A binder to this site on shikimate kinase from Bacillus anthracis had to meet a chemically mixed surface, where methionine, leucine and phenylalanine side chains lay among acidic and basic residues and the backbone of a glycine-rich loop. All structures and outcomes described here were predicted by computation, and none was tested experimentally.

Target sequence: MKSIYITGYMGAGKTTIGKALSKELHMDVVDTDQKIEEKQGKVIRDIFAEEGEMAFREYESEMLCSLPVDNVIITTGGGIVEREENRKWMKENGTVVYLYCDPHVIAERLREDTTRPLFQKKDIDAFVTKFESRRAYYEEAHIHIDTTNKSVKQIMNELKEKINE

Starting design, a 71-residue minibinder: MTVKQKLLLVFLAQHPEYGVLERDDGSFVAKKKKDLTPEEKKQSKKLKKIAKMLLMWDFGLSTKEVKELFK

Each variant was made from the best design so far, the incumbent, and compared with it. Mutations always refer to the binder.

Lys4Asp was predicted to be slightly beneficial. The starting design could not be placed reliably on the target, whereas in the variant Asp4, in the binder's first helix, formed a salt bridge with target Arg109. Reversing the charge next to that arginine plausibly helped in this background, and the variant became the incumbent.

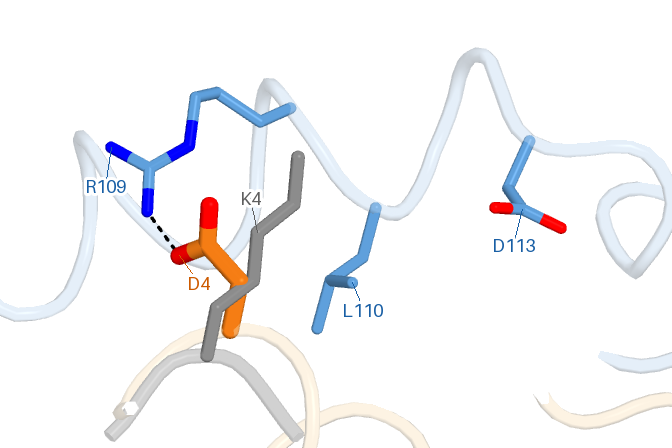
Lys4Asp is shown with target Arg109, Leu110 and Asp113, with the old side chain gray, the new one orange and target residues blue. Dashes in these pictures mark polar contacts in a single prediction; the discussion ignores those that don't recur across predictions.

For Trp57Phe + Phe59Tyr + Thr63Lys, the predicted effect was negative. In the incumbent's second helix, Trp57 hydrogen-bonded to target Asp33 and lay against Ile44, Phe48 and Phe56, while binder Phe59 met target Met10, Phe127 and Phe131. Thr63, in the third helix, hydrogen-bonded to target Glu53. The variant had no dependable binding geometry and was dropped. Losing the indole donor, adding a hydroxyl in a nonpolar patch or removing the threonine hydroxyl could each have contributed.

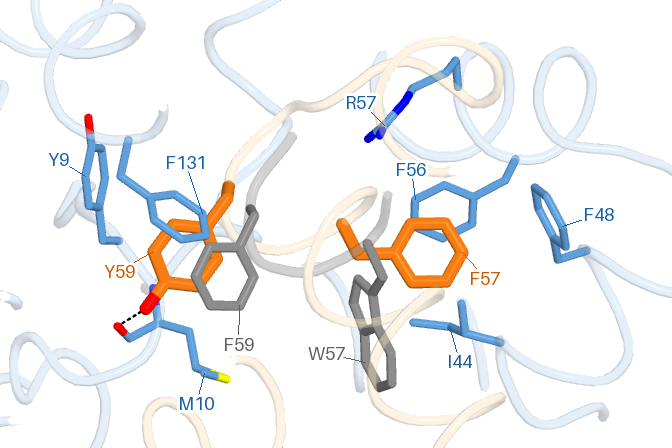
Trp57Phe and Phe59Tyr are shown with target Met10, Ile44, Phe48, Phe56 and Phe131.

Val3Tyr + Lys6Ala + Ala30Leu was predicted to be neutral. Binder Val3 had rested against target Met10 and Gly11, binder Lys6 had also met Met10, and Ala30, in the binder's second strand, had grazed target Leu118. The variant's placement was uncertain, so its contacts could not explain the result. The incumbent was retained.

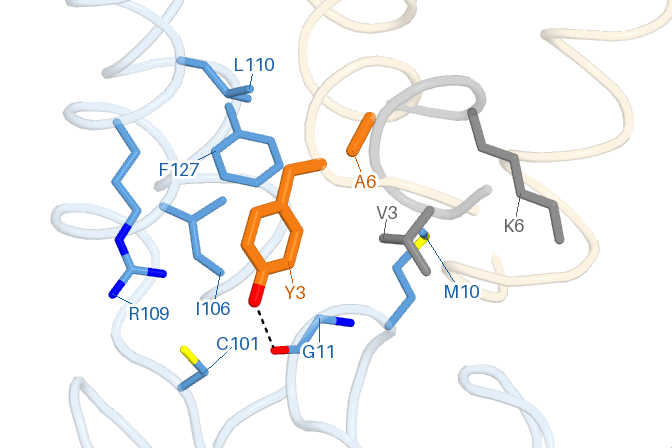
Val3Tyr and Lys6Ala are shown near target Met10, Gly11 and Ile106, with the old binder superposed on the new pose.

Val3Tyr + Asp58Tyr was expected to bind about as well as the incumbent. Besides enlarging the residue next to target Met10 and Gly11, it replaced binder Asp58, which touched Met10 and sat near the like charge of target Asp33. Relief of that repulsion might have been offset by the bulk of the tyrosines, but without a reliable pose this remained conjecture. Neither mutation was kept.

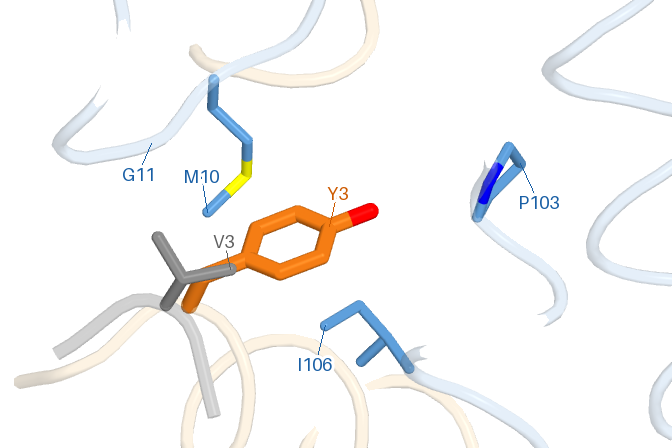
Val3Tyr is shown with target Met10, Gly11, Pro103 and Ile106.

The predicted effect of Asp4Arg + His15Asn was negligible. Binder position 4 exchanged its salt bridge to target Arg109 for one to Asp113, so either charge could find a partner here. In a binder loop, His15 had leaned on target Leu118 and Phe119, whereas Asn15 only brushed Leu118. Elsewhere, binder Leu8 and Phe11 lost contact with target Leu110, and Leu8 reached target Phe119. These exchanges may have balanced out, and the incumbent stood.

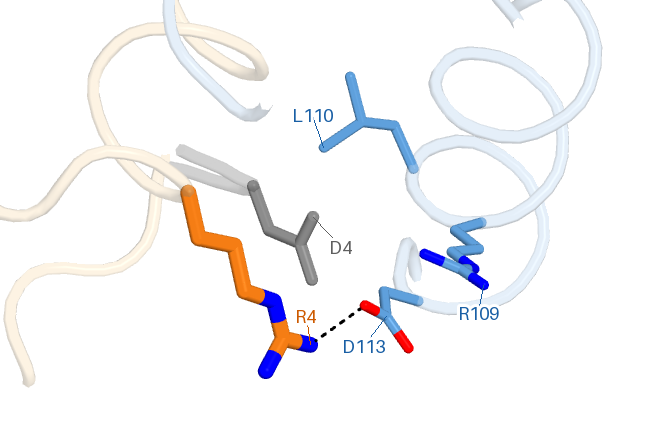
Asp4Arg is shown with target Arg109, Leu110 and Asp113.

Asp4Arg alone was expected to give a weaker binder. It removed the acidic partner of target Arg109, left no trustworthy pose and was not adopted. Comparison with the preceding variant suggested that His15Asn had compensated for the arginine, although the contacts did not reveal how.

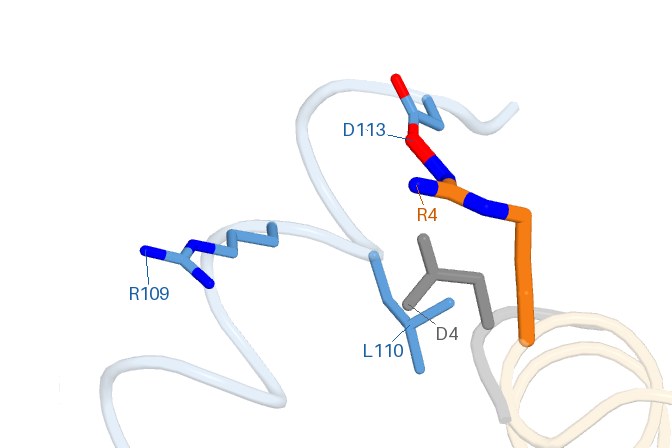
The single mutation Asp4Arg is shown beside target Arg109, Leu110 and Asp113.

Leu8Lys + Gln14Asp was predicted to be strongly beneficial. Leu8, in the first helix, had contacted target Leu110 and Asp113. Lys8 still lay against Leu110, reached Thr115 and formed a salt bridge with target Glu112, as suits a side chain with a nonpolar stem and a charged tip. Loop residue Gln14 had lacked a stable partner, whereas Asp14 paired with target Lys130.

Binder His15 also gained a hydrogen bond to target Asp123, binder Phe28 made one through its backbone to target Thr114, and binder Val10 met target Lys130. Better charge pairing around the nonpolar patch was a likely cause, but the gain could not be assigned to either mutation alone. Both were carried forward.

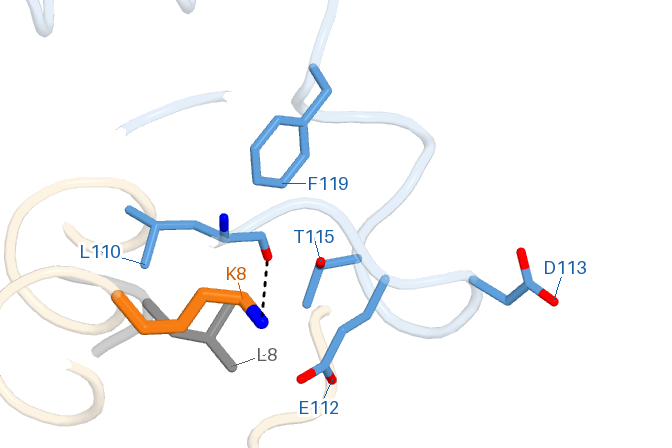
Leu8Lys is shown with target Leu110, Glu112, Asp113, Thr115 and Phe119.

Phe11Asn was predicted to be strongly deleterious. From the first helix, the Phe11 ring had nestled among target Leu110, Phe119, Asp123, Ile124 and Phe127. With asparagine there, no reliable complex was obtained, probably because a small polar amide could not cover this largely hydrophobic surface. Phe11 was retained.

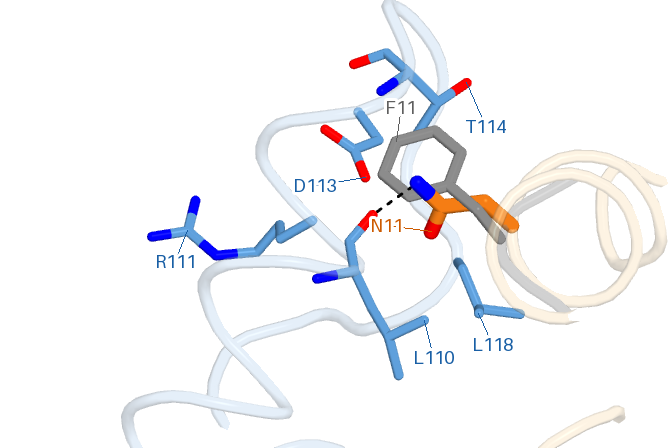
Phe11Asn is shown near target Leu110, Arg111, Thr114 and Leu118, with the old binder superposed on the new pose.

For Asp4Arg + Lys8Gln + Leu61Met, the predicted effect was slightly positive. Arg4 gave up the salt bridge to target Arg109, hydrogen-bonded to that residue's backbone and took over the pairing with target Glu112 from binder Lys8. Gln8 made only glancing contact with target Leu110. Loop residue Leu61 had skimmed target Glu53, Ser133 and Arg134, whereas Met61 settled against Lys130.

Arginine, predicted to be deleterious on its own in the earlier background, may have been accommodated because Gln8 left Glu112 free, although no mutation's share was isolated. This variant became the incumbent.

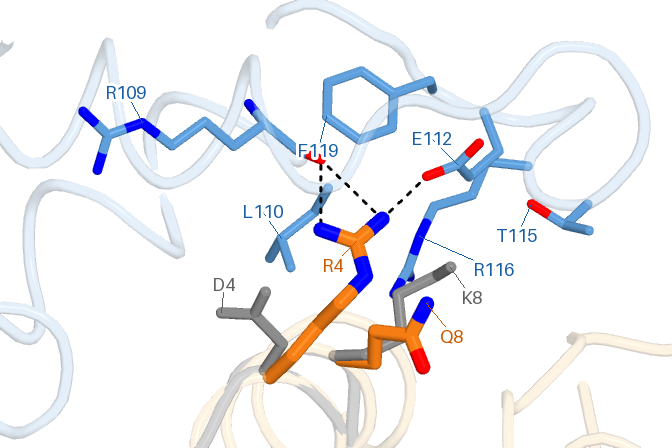
Lys8Gln and Asp4Arg are shown with target Arg109, Leu110, Glu112 and Thr115.

Asp58Thr left predicted binding essentially unchanged. Asp58 had touched target Met10 and hydrogen-bonded to the backbones of Met10 and Gly78. Thr58 kept only the main-chain hydrogen bond to target Gly79, while binder Arg4 and Phe11 gained packing elsewhere. The aspartate's side-chain bonds therefore appeared dispensable or readily compensated. The incumbent remained in place.

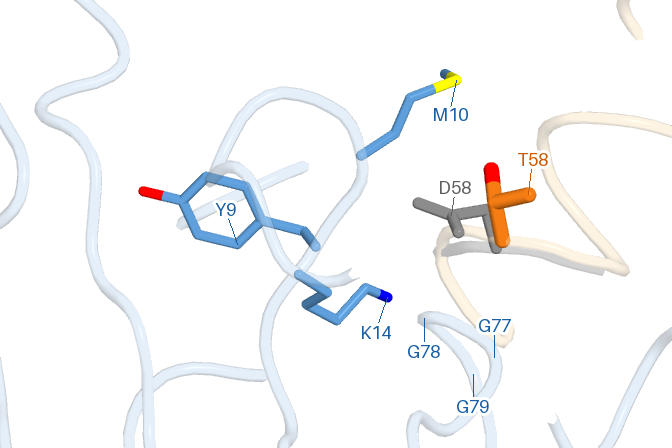
Asp58Thr is shown with target Tyr9, Met10, Lys14 and Gly77 to Gly79.

Phe11Ile + Arg23His + Val29Tyr was expected to be a weaker binder. Ile11 still met target Phe119, Asp123 and Phe127, but touched Ala107 in place of Leu110. On the binder's strands, where neither original residue had a steady partner, His23 hydrogen-bonded to target Arg116 and Tyr29 grazed Leu118. Binder Arg4 lost its hydrogen bond to target Arg109, and binder Val10 and Tyr18 lost packing. A poorer fit without the aromatic ring would agree with Phe11Asn, but the other mutations could have shared the responsibility. The variant was set aside.

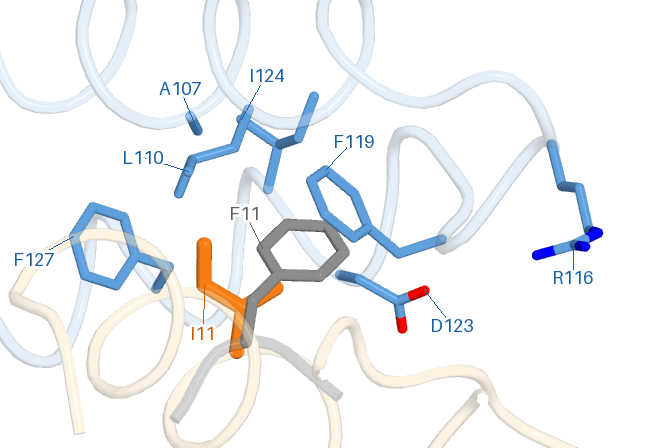
Phe11Ile is shown with target Ala107, Leu110, Phe119, Asp123 and Phe127.

Gln8Arg + Trp57Lys was predicted to be neutral. Lys57 replaced the tryptophan's hydrogen bond to target Asp33 with a salt bridge, while keeping contact with Ile44, Phe48 and Phe56 and the backbone hydrogen bonds. Arg8 engaged target Leu110 more fully than glutamine had and paired with Glu112. However, binder Asp58 lost its hold on target Met10 and came near the like charge of Asp33. Lysine seemed to mimic tryptophan's nonpolar body and polar donor, though Arg8 could have masked a cost. Neither mutation was carried forward.

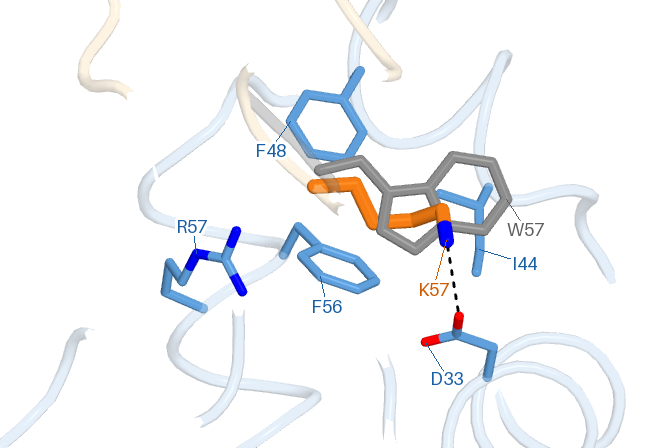
Trp57Lys is shown with target Asp33, Ile44, Phe48, Phe56 and Arg57.

Asp58Gln + Phe59Val had little predicted effect. Gln58 preserved the contact with target Met10 and the hydrogen bonds to Gly78 and Gly79, but not the bond to the Met10 backbone. Phe59 had spanned target Tyr9, Met10, Lys130 and Phe131, whereas the smaller Val59 reached only Phe131. New contacts from binder Leu7 to target Phe131 and from binder Val10 to target Met10 may have made up the difference. The incumbent was unchanged.

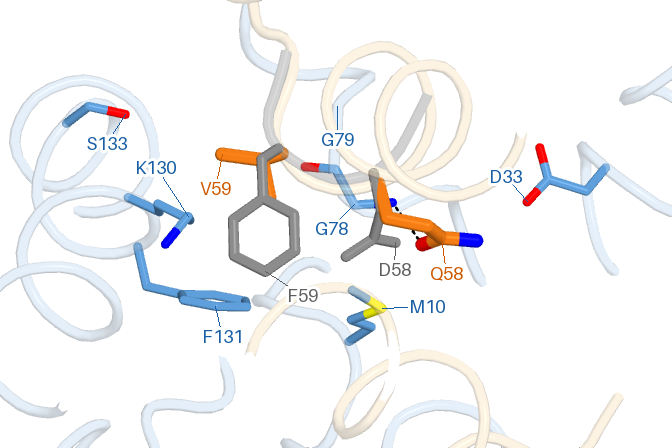
Asp58Gln and Phe59Val are shown with target Met10, Asp33, Gly78, Gly79, Lys130 and Phe131.

Tyr18Phe was expected to bind neither more strongly nor more weakly. Either ring, on the binder's first strand, lay against target Leu118, suggesting that the hydroxyl mattered little. The hydrogen bond from binder His15 to target Asp123 disappeared without evident cost. The mutation was not kept.

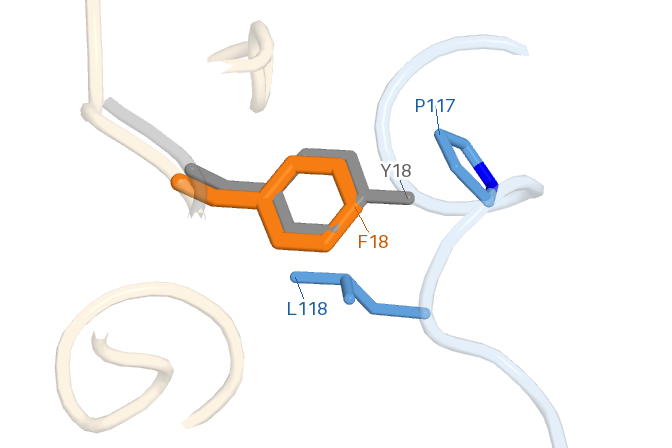
Tyr18Phe is shown with target Pro117 and Leu118.

The best design overall was the Asp4Arg + Lys8Gln + Leu61Met variant. It differed from the start by Lys4Arg + Leu8Gln + Gln14Asp + Leu61Met, had a confidently modelled interface and was expected to be a far stronger binder.

Final sequence: MTVRQKLQLVFLADHPEYGVLERDDGSFVAKKKKDLTPEEKKQSKKLKKIAKMLLMWDFGMSTKEVKELFK

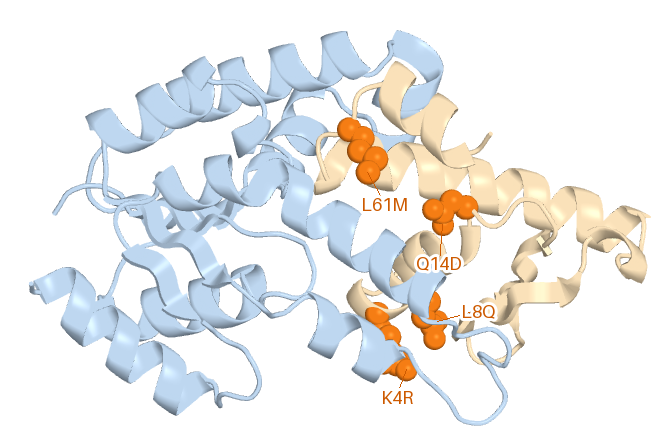
The final complex is shown with the target pale blue, the binder pale orange and the side chains that differ from the start as orange spheres.

Taken together, the predictions favored a large hydrophobic ring at binder position 11, facing target Leu110, Phe119 and Phe127, with complementary charges around it. The best designs combined an acid at binder position 14, opposite target Lys130, with a base at position 4 or 8, opposite target Glu112. In the second helix, position 57 suited a side chain able both to cover target Ile44, Phe48 and Phe56 and to donate a hydrogen bond to Asp33. Binder positions 57 and 58 also held target Gly79 through their backbones, while the side chains at 18, 58 and 59 tolerated some substitution.

The predictions argued most clearly against a small polar residue at position 11. They also disfavored the combination containing Ile11, the joint change Trp57Phe + Phe59Tyr + Thr63Lys, and reversing the charge of Asp4 without supporting changes elsewhere.